Student: The target is a helix-turn-helix transcriptional regulator from Psychrosphaera.

Target sequence: MMLLINPDHLSKREKEVYSHIIQGRSQKEIADKLYICIRTVKFHCGNIYQKLKVKNKIDLIKQINLMEQSDIKQIRIAESGPKFR

Starting nanobody: QVQLQESGGGLVQAGGSLRLSCAASGSTSLIYSMGWYRQAPGKEREFVAGIRVFGRTRYADSVKGRFTISRDNAKNTVYLQMNSLKPEDTAVYYCAVFIVVPGSSGSGGLSGYRYWGQGTQVTVSS

In silico complex, binder last:
């Protein structure tokens, strides 16, 4: 079954929901802020997780934390390590 | 696109205090964490303190117990309260944010970016 949007690209609404997720809002808070029901928020979250290839919110946050940790380590290495090409 | 405006640097005597501020503007909805780094002349830029939306605060060992990071979510502003300052704290302090963008970078569908402020000088005299 083909989605109405590119499977690897978040829709405008999904990007909005994504921003609330990473800002730490619960599904209920997202629903209240966007004036939609929790079931619709859950539907958007499911599509977001599928498109981002993560299992759930916990997995998403874990992946972001790993990305940040790697970025911080690269800053130290770049400033103290070998010369920039 | 995110712009960072630092303030609060200056000259202070050892044992004194300063409070740094960094206001983020522009596309701030995707900021995952905010923090402070510092660089003294002739030294490497080093992590000082950070704060995540979901996580706890983090501090370099050299500043634990003396510095406190906090965030005002409504203003997209991060603060660094620096107490019991020492001459070795003298450096340019840089605000930084970590942004995680969903999109086309390919691997995993997420891309992380770090944006830097221009820096604010902190000088601690003995």
């Amino acid at each position: 079954m083909m989605l109405l949007i590119n499977p690897d690209h978040l829709s405008k609404r999904e990007k909005e929901v994504y921003s609330h997720i990473i800002q730490g809002r619960s599904q209920k808070e997202i629903a209240d802020k966007l004036y939609i029901c929790i079931r619709t928020v859950k539907f958007h979250c499911g599509n977001i997780y599928q498109k981002l290839k993560v299992k759930n919110k916990i997995d998403l946050i874990k992946q972001i934390n790993l990305m940040e940790q790697s970025d911080i380590k690269q800053i130290r290495i770049a400033e103290s390590g070998p010369k920039f090409r | 696109q995110v712009q960072l405006q630092e303030s609060g640097g200056g000259l202070v005597q050892a044992g004194g205090s300063l409070r740094l501020s960094c206001a983020a503007s522009g596309s701030t909805s995707l900021i995952y964490s905010m923090g402070w780094y510092r660089q003294a002349p002739g030294k490497e830029r080093e992590f000082v303190a950070g704060i995540r939306v979901f996580g706890r605060t983090r501090y370099a060992d050299s500043v634990k117990g003396r510095f406190t990071i906090s965030r005002d979510n409504a203003k997209n502003t991060v603060y660094l309260q620096m107490n019991s300052l020492k001459p070795e704290d003298t450096a340019v302090y840089y605000c930084a944010v970590f942004i995680v963008v969903p999109g086309s970078s390919g691997s995993g569908g997420l891309s992380g970016y770090r944006y830097w402020g221009q820096g604010t000088q902190v000088t601690v005299s003995s």

Tutor: All structures and binding outcomes here are computed predictions, not measurements.

Student: The first step makes the binder changes L30I and S33G. L30 rests against target Y18, S19 and I22, and S33 hydrogen-bonds to target E68. Is the binder improved?

Tutor: It appears not; predicted binding is far worse, so the starting design remains the parent, our best so far. I30 only grazes target I22, G33 loses the hydrogen bond, and the pose shifts. Either loss could be responsible.

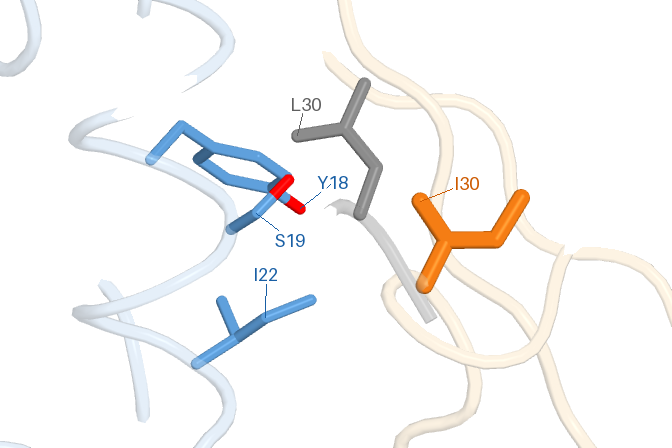
L30I beside target Y18, S19 and I22, with the old side chain gray, the new one orange and target residues blue. Each close-up shows one of several predicted models, with close polar atoms joined by dashes; the text counts only contacts that most of the models share.

Student: Next come R52S, F98V and G112V. On the target, R52 bonds to N65 and E68, F98 meets M67, E68 and D71, and G112 brushes M67. Does this variant bind more poorly, as my colleague thinks?

Tutor: Yes, it is predicted to. V112 gains packing against target M67, but S52 has no steady contact and V98 keeps only target E68. The lost aromatic coverage may outweigh the gain.

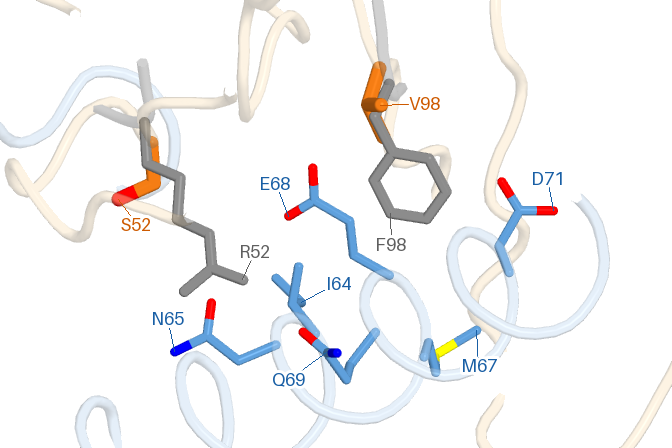
F98V and R52S near target N65, M67, E68 and D71.

Student: Binder Y32 lies against target I64 and hydrogen-bonds to N65, while binder G108 skims target L52. Do Y32L and G108A leave the target bound more firmly?

Tutor: No, far less firmly in the prediction. L32 touches target I64 and E68 without the hydrogen bond, and A108 makes only glancing contacts. The pose shifts, suggesting that the tyrosine helps seat the binder.

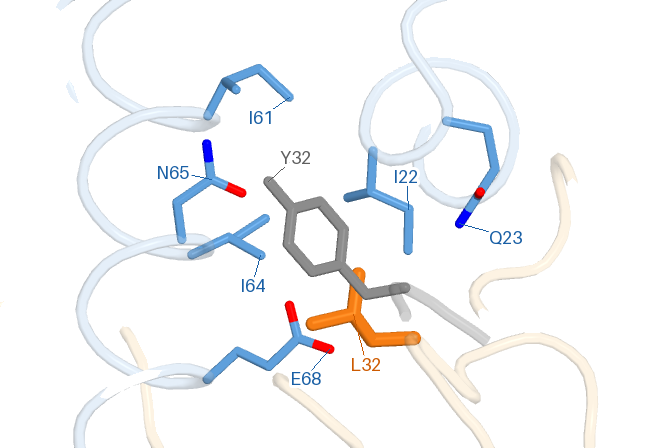
Y32L beside target I64, N65 and E68.

Student: Y32W, R52Y and V53L alter two partners of target N65, plus a valine touching target I22 and Q23. If built, would this variant beat the parent?

Tutor: Probably not; it is expected to fall far short. The binder docks differently, with W32 on target I64, M67 and E68, Y52 bonding to target D71, and L53 on target I22, I61 and I64. Three bulkier shapes may not fit the original arrangement.

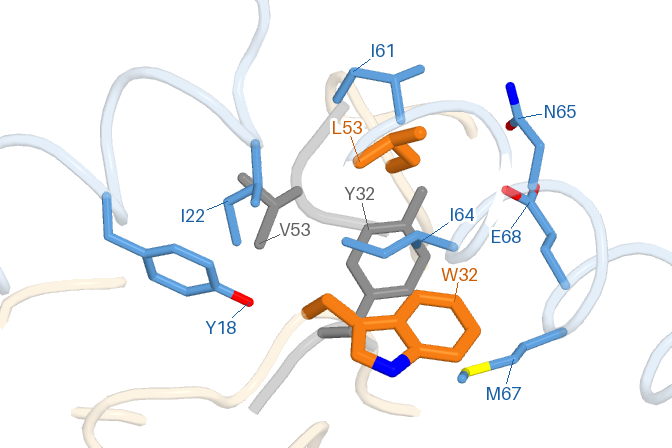
Y32W and V53L near target I22, I64 and E68, with the old binder laid onto the new pose.

Student: Binder F98 covers target M67, E68 and D71, and binder L110 meets target Y18, L52 and M67. Do F98D and L110Y improve things?

Tutor: It appears not; modelled binding worsens greatly, and no reliable pose emerges. Aspartate might be repelled by the two acidic target residues, or tyrosine might crowd the leucine's site.

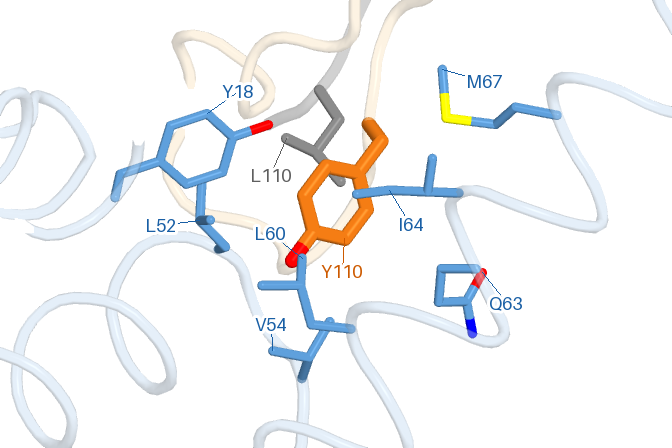
L110Y near target Y18, L52 and M67, with the variant laid onto the parent's pose.

Student: R52H and F54I replace the arginine bonded to target N65 and E68 and a ring lying on target G24, K57 and I61. My colleague expects weaker binding. Is that so?

Tutor: No, predicted binding is comparable, and the parent stays. H52 hydrogen-bonds to target E68, while I54 hardly reaches target G24. Neither original side chain seems essential.

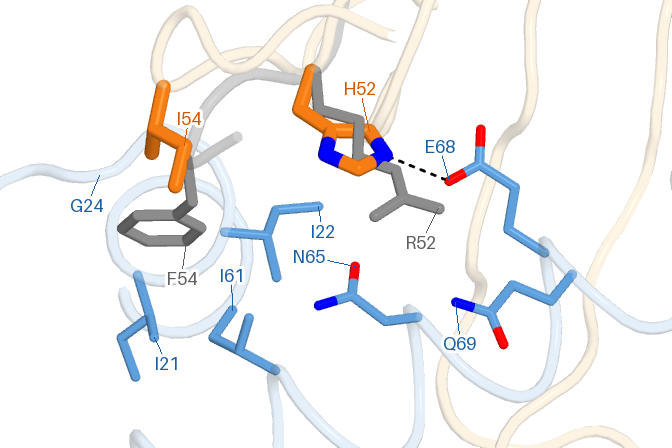
F54I and R52H near target G24, I61, N65 and E68.

Student: I'm curious about R52N with G103S, changing that same arginine and a glycine without steady target contact. Is the target held more firmly?

Tutor: Yes, more firmly by prediction, and this becomes the parent. The pose shifts, with N52 just brushing target N65 and S103 brushing target D8. These faint contacts don't explain the gain.

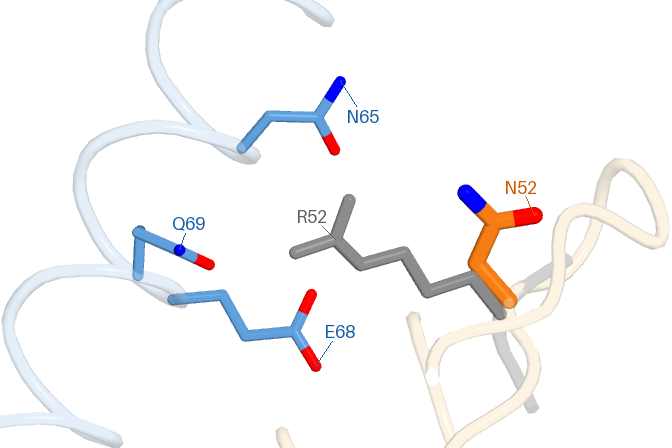
R52N beside target N65, E68 and Q69.

Student: Binder L30 now rests on target Y18 and S19, and binder G108 still skims target L52. Would a variant with L30I and G108L beat the parent?

Tutor: Probably not; it is predicted to fall far behind. I30 moves to target I22, L108 meets target Q63, and binder S29 loses its backbone bond to target Q23. Both steps containing L30I fare badly, so branching close to the backbone may fit poorly here, though neither isolates it.

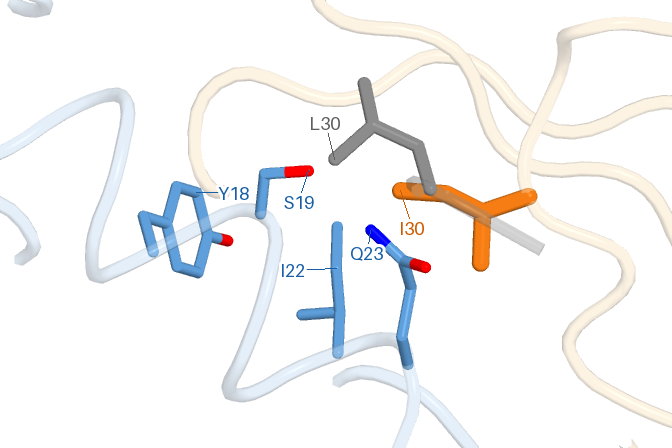
L30I near target Y18, S19, I22 and Q23.

Student: Is the binder improved by S29V, S33A and Y115R? S29's backbone bonds to target Q23, S33 bonds to target E68, and Y115 has no lasting contact.

Tutor: It appears not; computed binding worsens. V29 keeps the backbone bond and adds target S19, and R115 stays unengaged. A33 lacks the hydroxyl for bonding to target E68, a plausible cost shared with the earlier glycine.

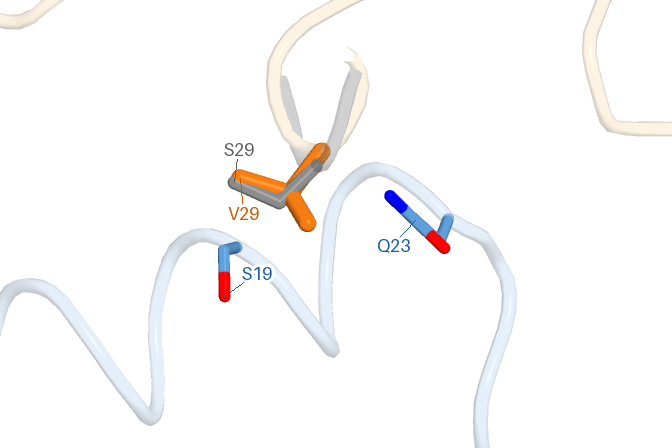
S29V beside target S19 and Q23.

Student: In this parent, R58 hydrogen-bonds to target Q69 and P102 sits against target L10 and Y18. Do R58H and P102Y weaken binding, as my colleague suspects?

Tutor: Yes, the prediction agrees. H58 scarcely reaches target Q69. Y102 contacts target H9, L10, K15 and L52 and bonds to L10's backbone, but leaves Y18. The additions apparently don't repay the losses.

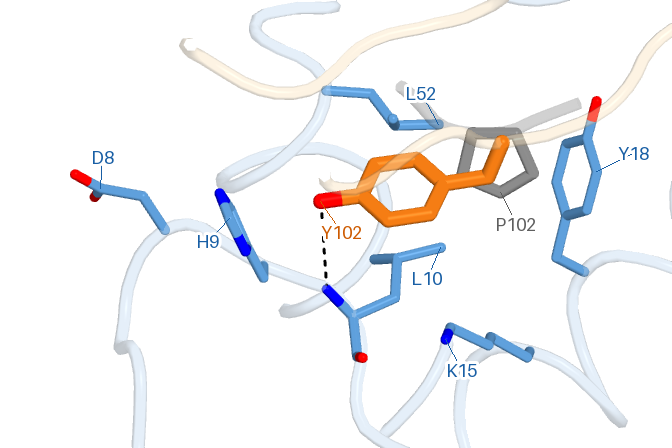
P102Y among target H9, L10, K15, Y18 and L52.

Student: Do R58S and P102H, replacing those same partners of target Q69, L10 and Y18, give a firmer hold than the parent?

Tutor: No, the modelled hold is far weaker. S58 has no steady contact, and H102 touches target H9, L10 and L52 but misses Y18. Compact proline may suit this spot, although both steps also remove binder R58.

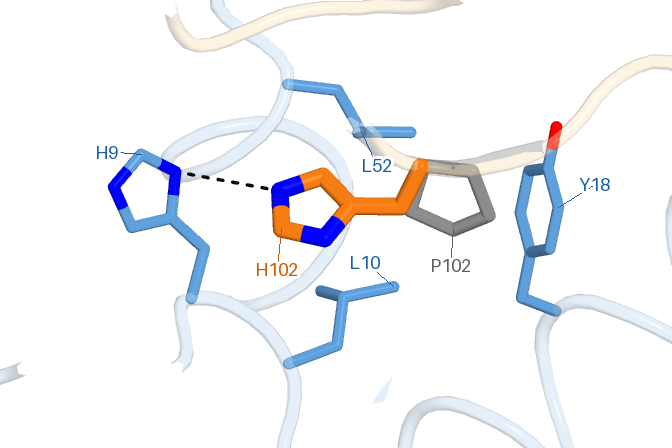
P102H near target H9, L10, Y18 and L52.

Student: Consider L30F, V53T and V101R. L30 touches target Y18 and S19, V53 touches target I22 and Q23, and V101 grazes target Y18. Would this variant outdo the parent?

Tutor: Most likely, yes; it is predicted to bind better and becomes the parent. F30 spans target Y18, S19 and I22, T53 hydrogen-bonds to target I22's backbone, and R101 remains marginal. As the pose shifts, binder G106 gains a backbone bond to target H9. The broader ring and new hydrogen bonds may all contribute.

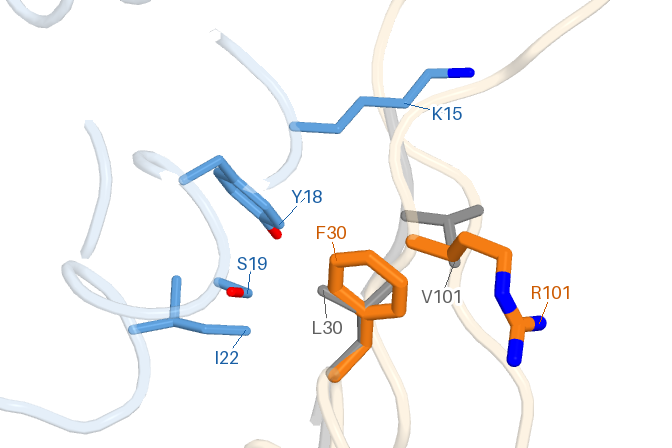
L30F and V101R near target Y18, S19 and I22.

Student: Binder F54 lies on target G24, K57 and I61, and binder S111 brushes target M67. Do F54M and S111R improve the design?

Tutor: It appears so; predicted binding improves, and both carry forward. M54 meets target I22, G24 and I61, R111 still only brushes target M67, and binder S104 gains a hydrogen bond to target K15. Subtle loop adjustment may help, but neither change can be credited alone.

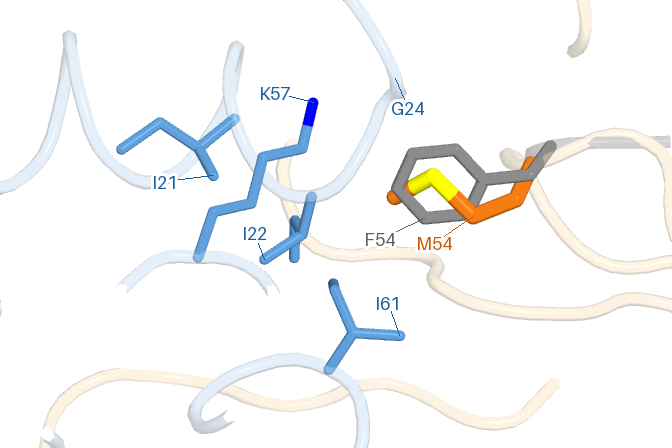
F54M among target I22, G24, K57 and I61.

Student: S104D and G109D change that partner of target K15 and a glycine skimming target L52. My colleague thinks binding suffers. Does it?

Tutor: No, it is computed to be comparable, so the parent stays. D104 forms a salt bridge with target K15 and a backbone bond to H9. D109 has no steady contact, and binder R58 loses the salt bridge it makes to target E68 in the parent. Gains and losses may cancel.

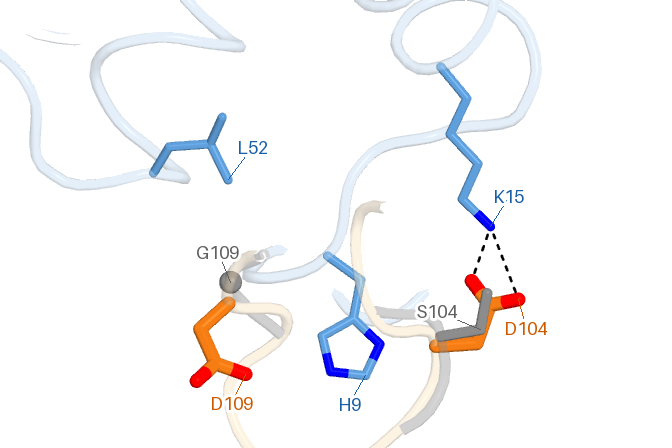
S104D and G109D near target H9, K15 and L52.

Student: Binder T53 bonds to target I22's backbone, and binder M54 touches target I22, G24 and I61. Do T53S and M54F tighten the hold?

Tutor: No, the predicted hold is about as firm, and the parent is kept. S53 preserves the hydrogen bond, and F54 returns to target G24, K57 and I61. A small hydroxyl-bearing residue beside a hydrophobic one seems sufficient, which casts doubt on methionine driving the earlier gain.

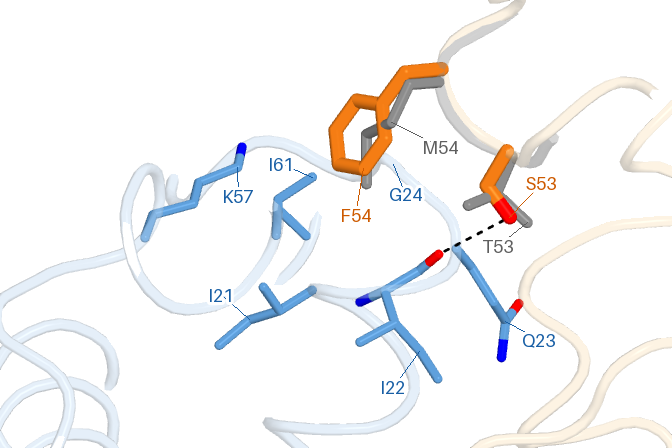
M54F and T53S near target I22, Q23, G24, K57 and I61.

Student: Binder F98 still covers target M67, E68 and D71, while binder S107 grazes target D8 and H9. Would F98P with S107G beat the parent?

Tutor: Probably not; expected binding is far poorer, with no dependable pose to inspect. Proline removes the aromatic ring and may distort the base of CDR3. Every variant replacing F98 fares worse, though always alongside other changes.

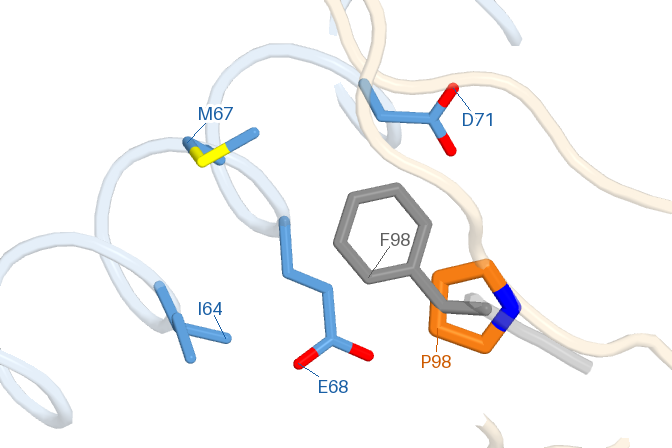
F98P near target M67, E68 and D71, with the variant laid onto the parent's pose.

Student: Is the binder improved by F30M and V100P? F30 spans target Y18, S19 and I22. V100 touches target I64 and M67, and its backbone bonds to target Y18.

Tutor: It appears not; predicted binding drops sharply. In a shifted pose, M30 meets target K15 and Y18, and P100 keeps only target I64. Proline has no backbone NH, which may explain the missing bond, and losing the phenylalanine could add to the cost.

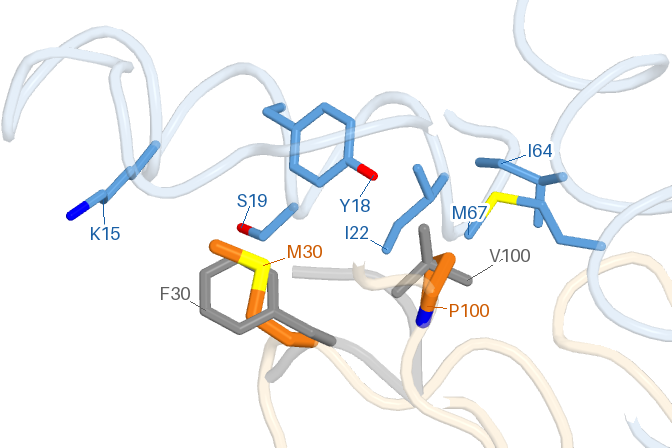
V100P and F30M near target K15, Y18, I22, I64 and M67.

Student: Which design is best overall?

Tutor: The one carrying L30F, R52N, V53T, F54M, V101R, G103S and S111R. It is predicted to bind far better than the start, with a confidently modelled interface.

Final sequence: QVQLQESGGGLVQAGGSLRLSCAASGSTSFIYSMGWYRQAPGKEREFVAGINTMGRTRYADSVKGRFTISRDNAKNTVYLQMNSLKPEDTAVYYCAVFIVRPSSSGSGGLRGYRYWGQGTQVTVSS

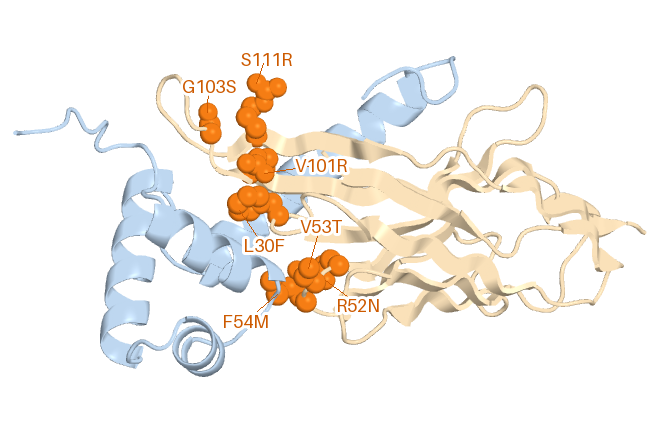
The final complex, with the target pale blue, the binder pale orange and side chains differing from the start as orange spheres.

Student: What does this target want from a binder?

Tutor: Since changes come in groups, each position's role is an inference. The predictions favor hydrophobic coverage of target Y18, I22, I64 and M67. The binder supplies it with aromatic F30, Y32 and F98, compact V100 and P102, and aliphatic L110, while its framework Y37 and W116 cover target I75.

They also favor polar anchors: binder Y32 to target N65, binder S33 and R58 to target E68, and threonine or serine at binder 53 to target I22's backbone. Binder position 54 accepts methionine or phenylalanine, and 52 needs no arginine.

On the binder, they argue against isoleucine at 30, removing the hydroxyl at 32 or 33, replacing F98, proline at 100, and larger rings at 102 combined with losing R58.